Scientist: The target is an alanine, arginine and proline rich protein from Nocardia.

Its sequence is: MSLAVRGACARNAPRSSPTAQGFAEKAVRLVLEVADRRRPVDQLRAVAEPMVLAAIRTMLTQNLVPGSGLGSATLTRVRVTPDDAGAAEVFACYQRGPRTLALAGRVEFAKDRWRLVALRLF

The starting nanobody, numbered sequentially like the target, is: QLQLVESGGGLVQAGGSLRLSCTASGSTGFAGWFRQGPGKEREFVASINWSGSSTYYADSVKGRFTISRDNAKNTLYLQMNSLKSEDTAVYYCAAFEPSPYWIGVPHWGKGTRVTVSS

This is the structural model for those sequences.
Amino acid sequence: MSLAVRGACARNAPRSSPTAQGFAEKAVRLVLEVADRRRPVDQLRAVAEPMVLAAIRTMLTQNLVPGSGLGSATLTRVRVTPDDAGAAEVFACYQRGPRTLALAGRVEFAKDRWRLVALRLF
Amino acid sequence: QLQLVESGGGLVQAGGSLRLSCTASGSTGFAGWFRQGPGKEREFVASINWSGSSTYYADSVKGRFTISRDNAKNTLYLQMNSLKSEDTAVYYCAAFEPSPYWIGVPHWGKGTRVTVSS
Repeated sequence: MSLAVRGACARNAPRSSPTAQGFAEKAVRLVLEVADRRRPVDQLRAVAEPMVLAAIRTMLTQNLVPGSGLGSATLTRVRVTPDDAGAAEVFACYQRGPRTLALAGRVEFAKDRWRLVALRLF
Repeated sequence: QLQLVESGGGLVQAGGSLRLSCTASGSTGFAGWFRQGPGKEREFVASINWSGSSTYYADSVKGRFTISRDNAKNTLYLQMNSLKSEDTAVYYCAAFEPSPYWIGVPHWGKGTRVTVSS
């Protein structure tokens, strides 16, 4: 699956740096592992804006993680849709036991690295 | 508080079409449709970003269902074509308020029942 569109989209796709797709997959996987309490929330500092990290910490302290009683999350699919030359929308599906769940997010490239700037868990 | 009301469910023959609507009491950001079939857990069906520029579909409905939105009416739609008995479920609308950050949970509607008969 190409990042944007076959042939035509390459003109606006992220360049040869770690791709938005590759970063998003790593970031979403780390978010889900943290949401499962399998990793410390502070590890998200490497991939997420402070406000996203704070929101996830709040979810954990208030026990608001979707489907938390159904077991660990298994990421099944991540789709990245470029928004402009330094940003992309992220959508992912994951499983907890028999339930298929979803998340939406946004990644932006700034200061020579990608960062997760928004995240929503269904 | 943001409220979501689904409508448009009903009984339809296999191969038929149905259009669901979800009207919100105010502006919404990222939104989607989920469904829960008899004896099953709720599952993702389709999602759409605020502008409508990005959509995603579960494999089981891709090519048959189309999600769209009309932000002037605070309404989300699901056009369902080529319906199958497996599509029988209560369909739920879910949406977040427009916000750059994640706090709390999405808002959910009460659902609308779709029954696909053979």

Colleague: All structures and binding effects here are computed rather than measured.

Scientist: The first trial makes binder substitutions Y56->W, F96->E and Y101->M. Y56 lies against target R77, R79, F91 and C93, hydrogen-bonding to R77. In CDR3, F96 touches target R120 and F122, and Y101 meets target M51. Is the binder weaker or stronger?

Colleague: Weaker, by prediction. W56 keeps only target R79 and F91. E96 forms a salt bridge with target R120 but leaves F122, and M101 makes a backbone hydrogen bond to that arginine. The new polar contacts may not repay the lost packing.

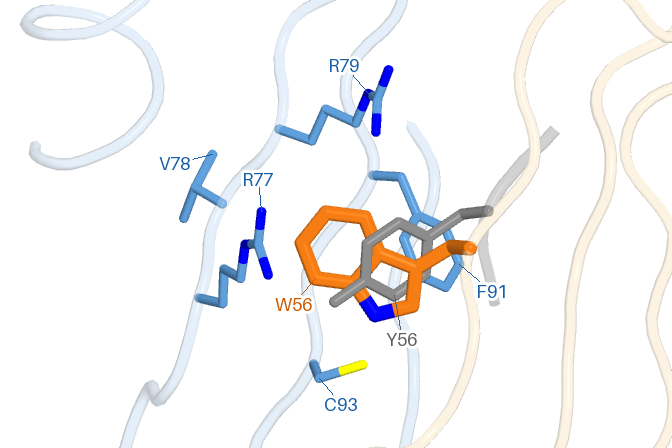
Y56->W near target R77, R79 and F91, with the old side chain gray, the new one orange and target residues blue. Throughout, dashed lines are the polar contacts of just the one model drawn; only those that persist from model to model count as bonds in the text.

Scientist: Binder A94 rests against target F122, P100 grazes target V117, A118 and R120, and Y101 meets target M51. Are A94->L, P100->S and Y101->W expected to enhance or reduce affinity?

Colleague: They're expected to reduce it sharply. No reliable bound arrangement emerges, so explanations are tentative, but leucine may crowd target F122 where alanine fits.

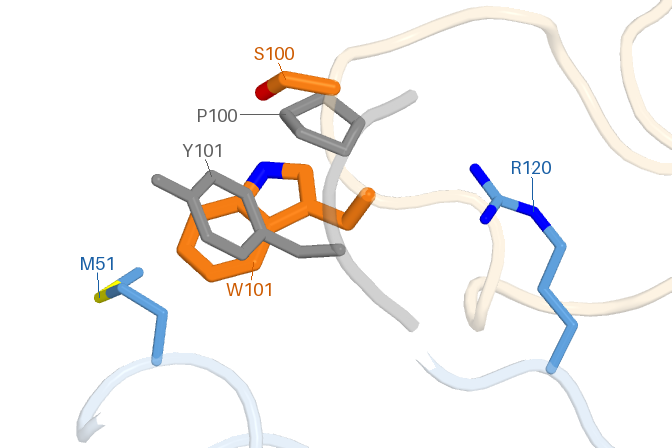
Y101->W and P100->S, overlaid on the baseline pose near target M51 and R120.

Scientist: What's the likely effect of S54->K, Y101->F and P106->Q? S54, in CDR2, brushes target T81, Y101 touches target M51, and P106 just reaches target L121.

Colleague: Likely a large loss in binding, with no dependable placement. Lysine might be repelled by nearby target R79, though its effect isn't isolated.

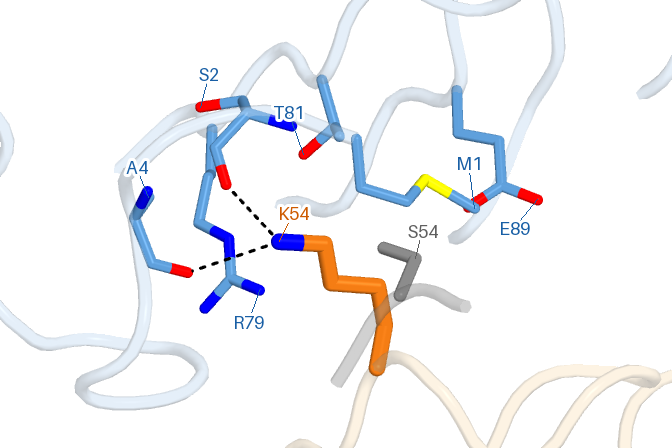
S54->K beside target R79, T81 and E89.

Scientist: F30, in CDR1, contacts target F91, A104, R120 and F122, while Y56 spans target R77, R79, F91 and C93. Is binding impaired by F30->M with Y56->Q?

Colleague: Yes, severely in the prediction, and the binder's position becomes uncertain. Removing both rings plausibly weakens the hydrophobic cover over target F91.

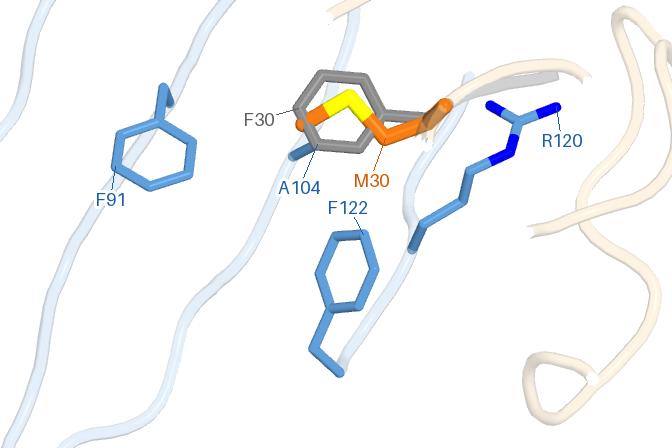
F30->M among target F91, A104, R120 and F122.

Scientist: Weaker or stronger: the binder with F30->R, A31->R and P100->M? F30 covers that same patch, A31 skims target F122, and P100 lightly meets target V117, A118 and R120.

Colleague: Neither; predicted binding is about level, so the baseline stays. The binder shifts, with R30 against target F91 and neither R31 nor M100 in lasting contact. Binder F34, F44 and F96 gain target A102, T100 and F91, respectively. That may offset losing D59's salt bridge to target R77 and F96's contact with target R120.

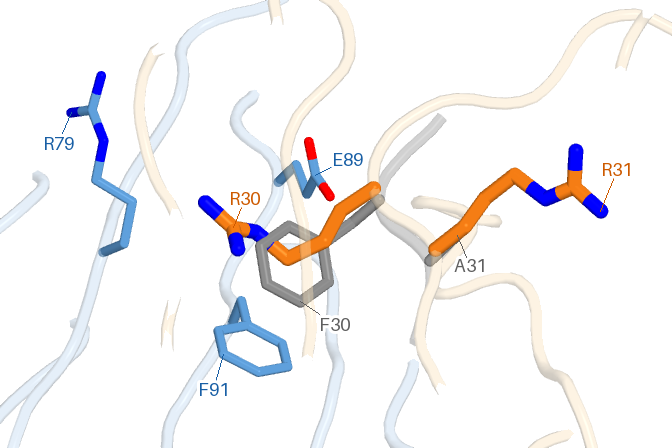
F30->R and A31->R near target R79, E89 and F91, with the old binder overlaid on the new pose.

Scientist: Binder F96 leans on target R120 and F122, and G104 grazes target M59. Should F96->P with G104->S be affinity-enhancing or affinity-reducing?

Colleague: Strongly reducing is the expectation, with no convincing complex. Adding proline and removing glycine both restrict the backbone, which could distort CDR3.

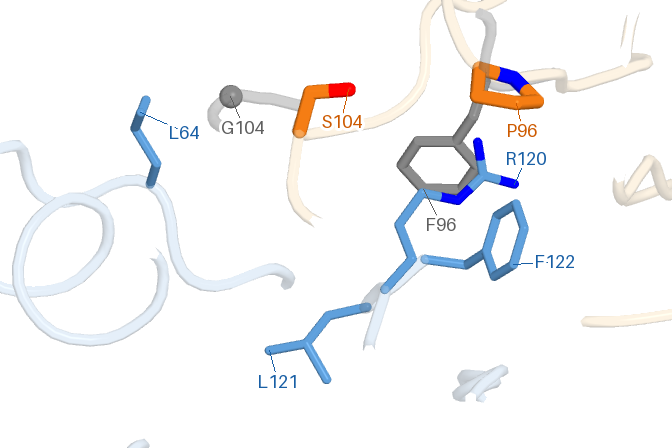
F96->P and G104->S near target L64, R120 and F122.

Scientist: What's the likely effect of W50->G, F96->V and I103->W? Only F96 has steady partners, target R120 and F122.

Colleague: Likely a gain in binding, and this becomes the baseline. W103 lies against target M51 and A55 and makes a backbone hydrogen bond to R120. V96 keeps that arginine, while G50 has no regular partner. Binder R42 and S54 gain hydrogen bonds to target R99 and T81, respectively, and W108 reaches target F122, though Y101 leaves target M51. The broad ring of W103 may help seat CDR3, but the substitutions share the credit.

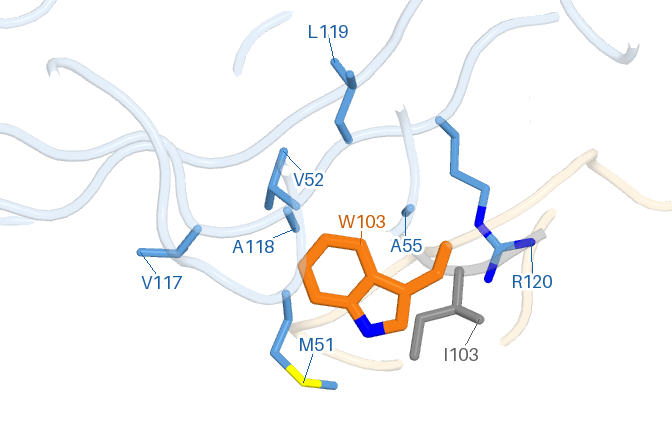
I103->W near target M51, A55 and R120, with the old binder overlaid on the new pose.

Scientist: Now binder F30 touches target F91, A104 and F122, S54 hydrogen-bonds to target T81, and Y101 meets target V117. Do F30->L, S54->G and Y101->F impair binding?

Colleague: Yes, predicted binding falls steeply, leaving no trustworthy arrangement. Glycine lacks serine's hydroxyl, and leucine may fill the phenylalanine's space poorly.

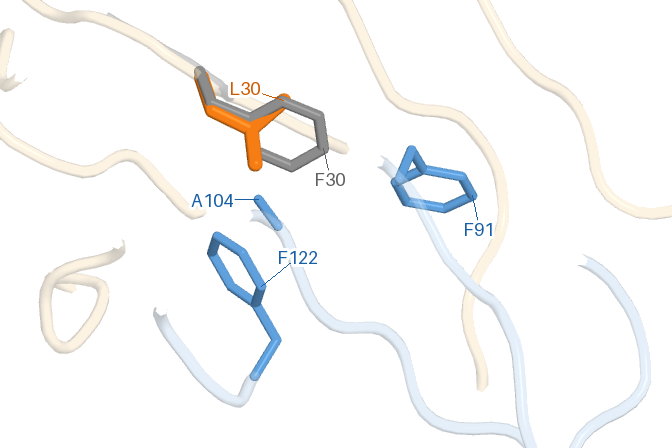
F30->L, overlaid on the baseline pose near target F91, A104 and F122.

Scientist: Weaker or stronger with F30->V, S47->R and P100->D? Binder F30 and framework residue S47 both contact target F91, and P100 rests on target R106.

Colleague: Much weaker, as modelled, and the binder can't be placed reliably. A long, charged arginine may fit badly against target F91, while valine offers that ring less surface.

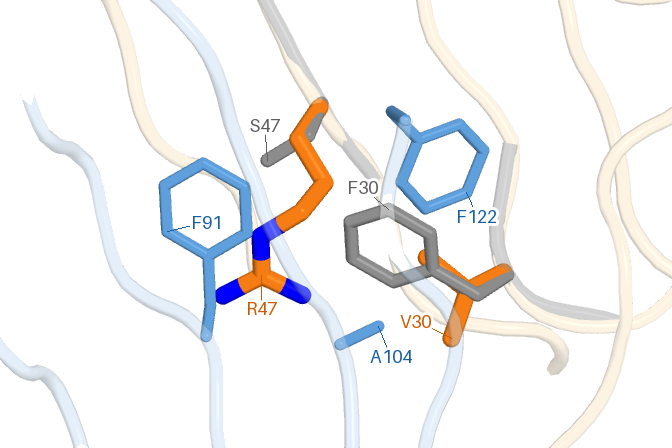
S47->R and F30->V, overlaid on the baseline pose near target F91, A104 and F122.

Scientist: In CDR3, P98 has no persistent partner and P106 touches target F122. Are P98->R and P106->I expected to enhance or reduce affinity?

Colleague: They're expected to enhance it, and both join the baseline. I106 contacts target R120 as well as F122, while R98 stays unengaged. Binder S54 gains a hydrogen bond to target R79, and W103 leaves target M51 and A55. Isoleucine's reach may improve packing, or replacing the prolines may let the loop settle differently.

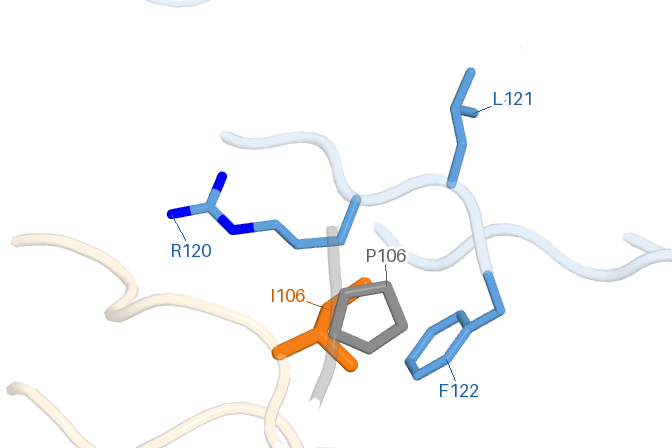
P106->I beside target R120, L121 and F122.

Scientist: Binder F30 now contacts target E89 and A104. In CDR2, N49 hydrogen-bonds to target E89, and T55 has a backbone hydrogen bond with target R79. What's the likely effect of F30->Y, N49->Y and T55->Q?

Colleague: Likely a major loss in binding, without a well-defined complex. The tyrosines may crowd the target strand carrying E89.

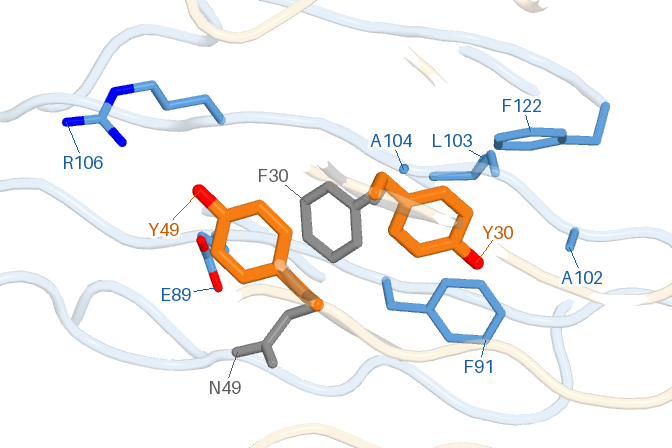
F30->Y and N49->Y, overlaid on the baseline pose near target E89, F91 and A104.

Scientist: Is binding impaired by F30->N, S53->T and W103->T? F30 meets target E89 and A104, and S53 has no steady partner. W103 now covers target A104, G105, R106, A118 and R120, keeping its backbone hydrogen bond.

Colleague: Yes, heavily, according to the prediction, which finds no secure placement. Threonine is probably too small to replace tryptophan's flat surface, and asparagine removes hydrophobic surface too.

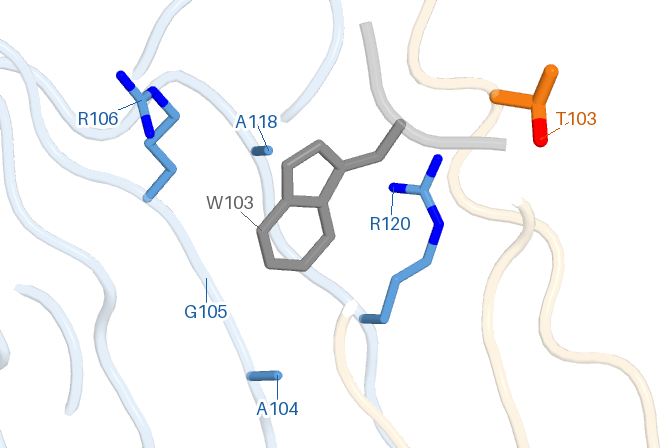
W103->T, overlaid on the baseline pose near target A104, R106, A118 and R120.

Scientist: Binder F30 sits against target E89 and A104, and S54 hydrogen-bonds to target R79 and T81. Weaker or stronger with F30->K and S54->Q?

Colleague: Far weaker in the prediction, with the binding geometry unresolved. Lysine could in principle pair with target E89, but that apparently isn't enough, and glutamine may be too long for serine's hydrogen bonds.

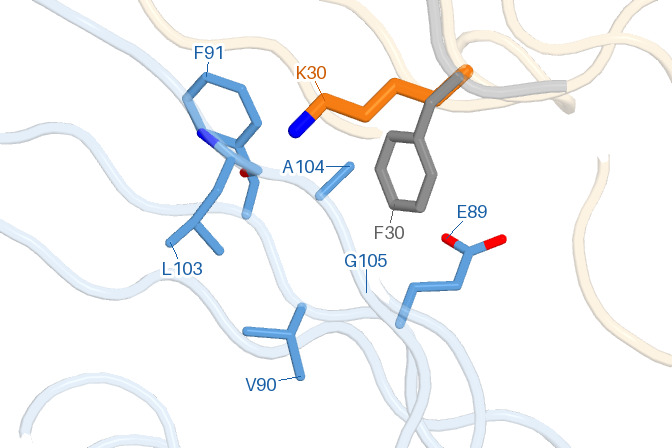
F30->K, overlaid on the baseline pose near target E89, F91 and A104.

Scientist: Should F30->H, N49->Y and Y56->H enhance or reduce affinity? F30 and N49 both meet target E89, while Y56 lies over target R77, F91 and C93.

Colleague: A large reduction is expected, and no credible bound structure appears. Histidine's smaller, more polar ring may suit these strands poorly, though Y49 could also be responsible.

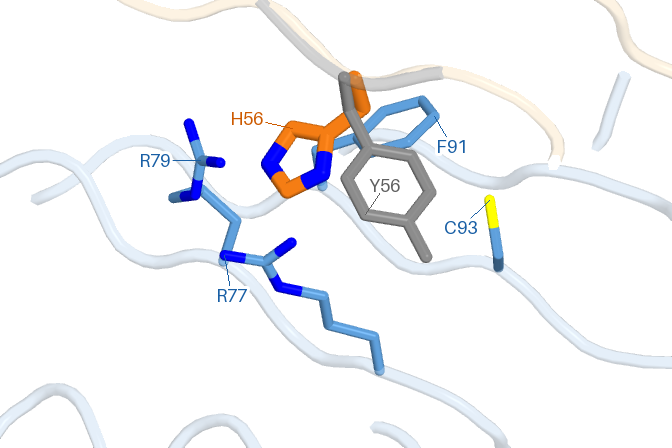
Y56->H, overlaid on the baseline pose near target R77, F91 and C93.

Scientist: What's the likely effect of N49->H, S54->I and A94->K? N49 hydrogen-bonds to target E89, S54 to target R79 and T81, and A94 touches target F122.

Colleague: Likely a steep loss in binding, with the new contacts uncertain. Isoleucine can't make serine's side-chain hydrogen bonds, and lysine may force bulk and charge against target F122.

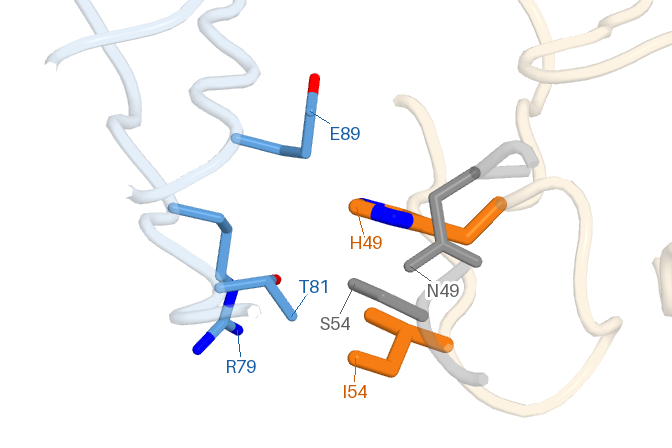
N49->H and S54->I beside target R79, T81 and E89.

Scientist: Do F30->L, S54->T and V96->Y impair binding? F30 touches target E89 and A104, S54 bonds to target R79 and T81, and V96 meets target R120.

Colleague: Yes, computed binding is much poorer, with no clear placement. The cause is unclear: threonine keeps a hydroxyl, and the starting binder accommodates a ring at 96.

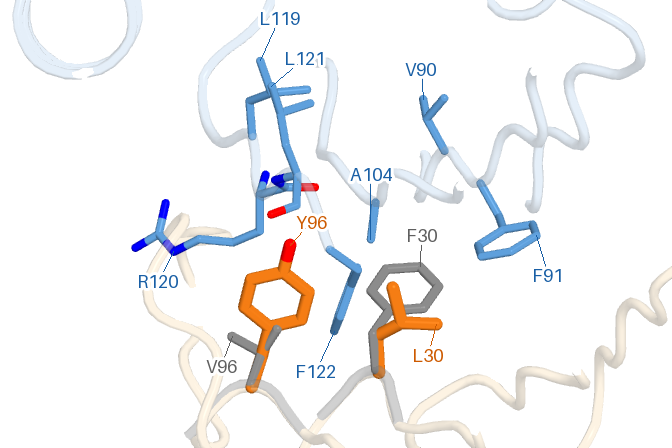
F30->L and V96->Y, overlaid on the baseline pose near target F91, R120 and F122.

Scientist: Weaker or stronger with N49->D, Y56->N and G104->A? N49 bonds to target E89, Y56 covers target R77, F91 and C93, and G104 has a backbone hydrogen bond with target R120.

Colleague: Predicted to be far weaker, without a reliable complex. Aspartate may repel target E89, asparagine offers little hydrophobic surface, and alanine could strain the loop.

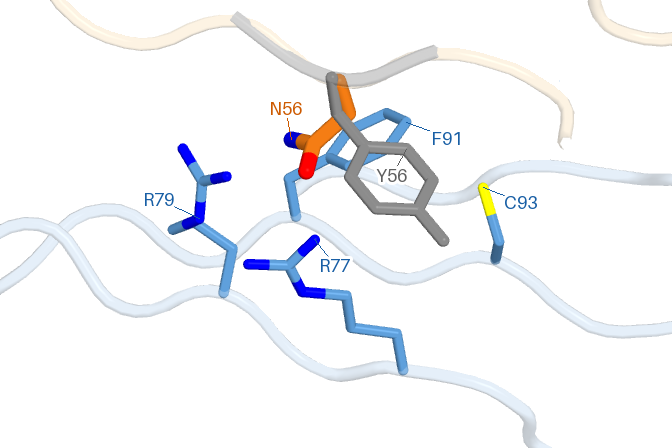
Y56->N, overlaid on the baseline pose near target R77, F91 and C93.

Scientist: Binder F30 meets target E89 and A104, W103 spans the target patch around G105 and A118, and V105 brushes target R120. Are F30->P, W103->I and V105->F expected to enhance or reduce affinity?

Colleague: They're expected to reduce it greatly. The binder shifts: P30 disengages, I103 moves to target A55, I56, M59 and L119, and F105 only skims target R120. Binder S54 loses its bond to target R79, and W108 leaves target F122. The new hydrophobic contacts apparently can't replace the old ones.

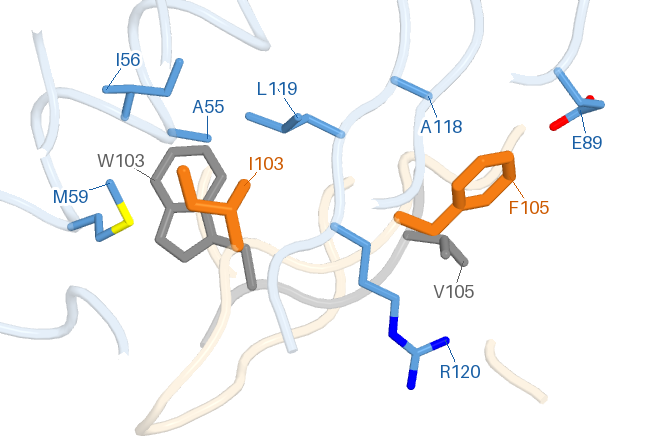
W103->I and V105->F near target A55, M59 and R120, with the old binder overlaid on the new pose.

Scientist: What's the likely effect of Y56->I, S99->R and V105->I? Y56 contacts target R77, F91 and C93, S99 has no lasting partner, and V105 grazes target R120.

Colleague: Likely a gain in binding, so these enter the baseline. Binder I56 keeps tyrosine's partners and adds target R79 and A92. Binder R99 remains unengaged and I105 marginal. N49 trades its hydrogen bond from target E89 to T81 and touches F91, while binder F34 gains target A102. Binder F44 loses target F91, and S54 its bond to target R79. A compact, branched side chain at 56 may nestle better against the strands, although no variant isolates it.

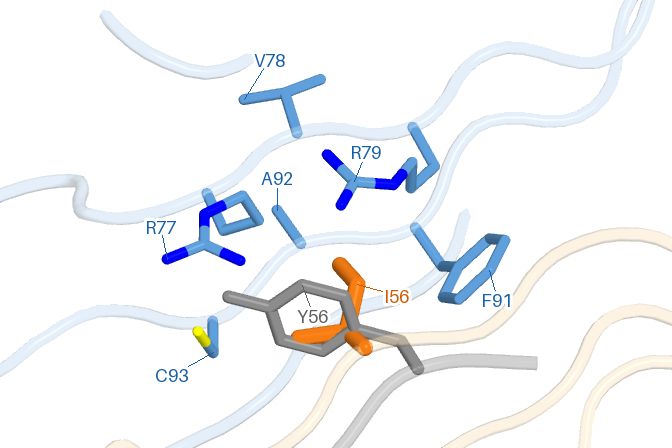
Y56->I against target R77, R79, F91, A92 and C93.

Scientist: Which design is best overall?

Colleague: That one, with a confidently modelled interface and far better predicted binding than the start. It carries W50->G, Y56->I, F96->V, P98->R, S99->R, I103->W, V105->I and P106->I.

Its sequence is: QLQLVESGGGLVQAGGSLRLSCTASGSTGFAGWFRQGPGKEREFVASINGSGSSTIYADSVKGRFTISRDNAKNTLYLQMNSLKSEDTAVYYCAAVERRPYWWGIIHWGKGTRVTVSS

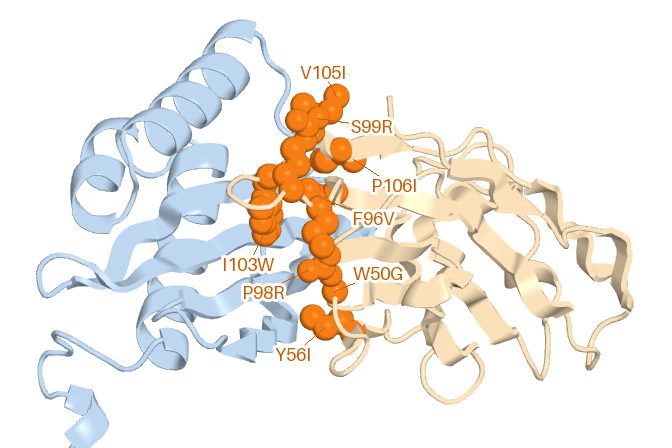
The whole final complex, with the target pale blue, the binder pale orange and side chains that differ from the start as orange spheres.

Scientist: What does this target want from a binder?

Colleague: The predictions favor hydrophobic cover across its strands, edged with hydrogen bonds. Substitutions always come in groups here, so individual preferences are inferences.

Around target F91, they favor phenylalanine at binder position 30, isoleucine at 56 and a small residue at 47, with framework F34 and F44 covering target A102. In CDR3, they favor a broad tryptophan at 103 and glycine at 104, both making backbone hydrogen bonds to target R120. Binder V96 and I106 lie against that arginine, while A94, I106 and W108 surround target F122. Near target T81, short polar residues such as binder N49 and S54 are preferred.

They argue against glutamine, asparagine or histidine at binder position 56, added bulk at 47 or 94, shrinking W103, and replacing N49 or S54. Every variant lacking F30 is predicted to bind far worse, except the one carrying R30, which shifts position and only breaks even.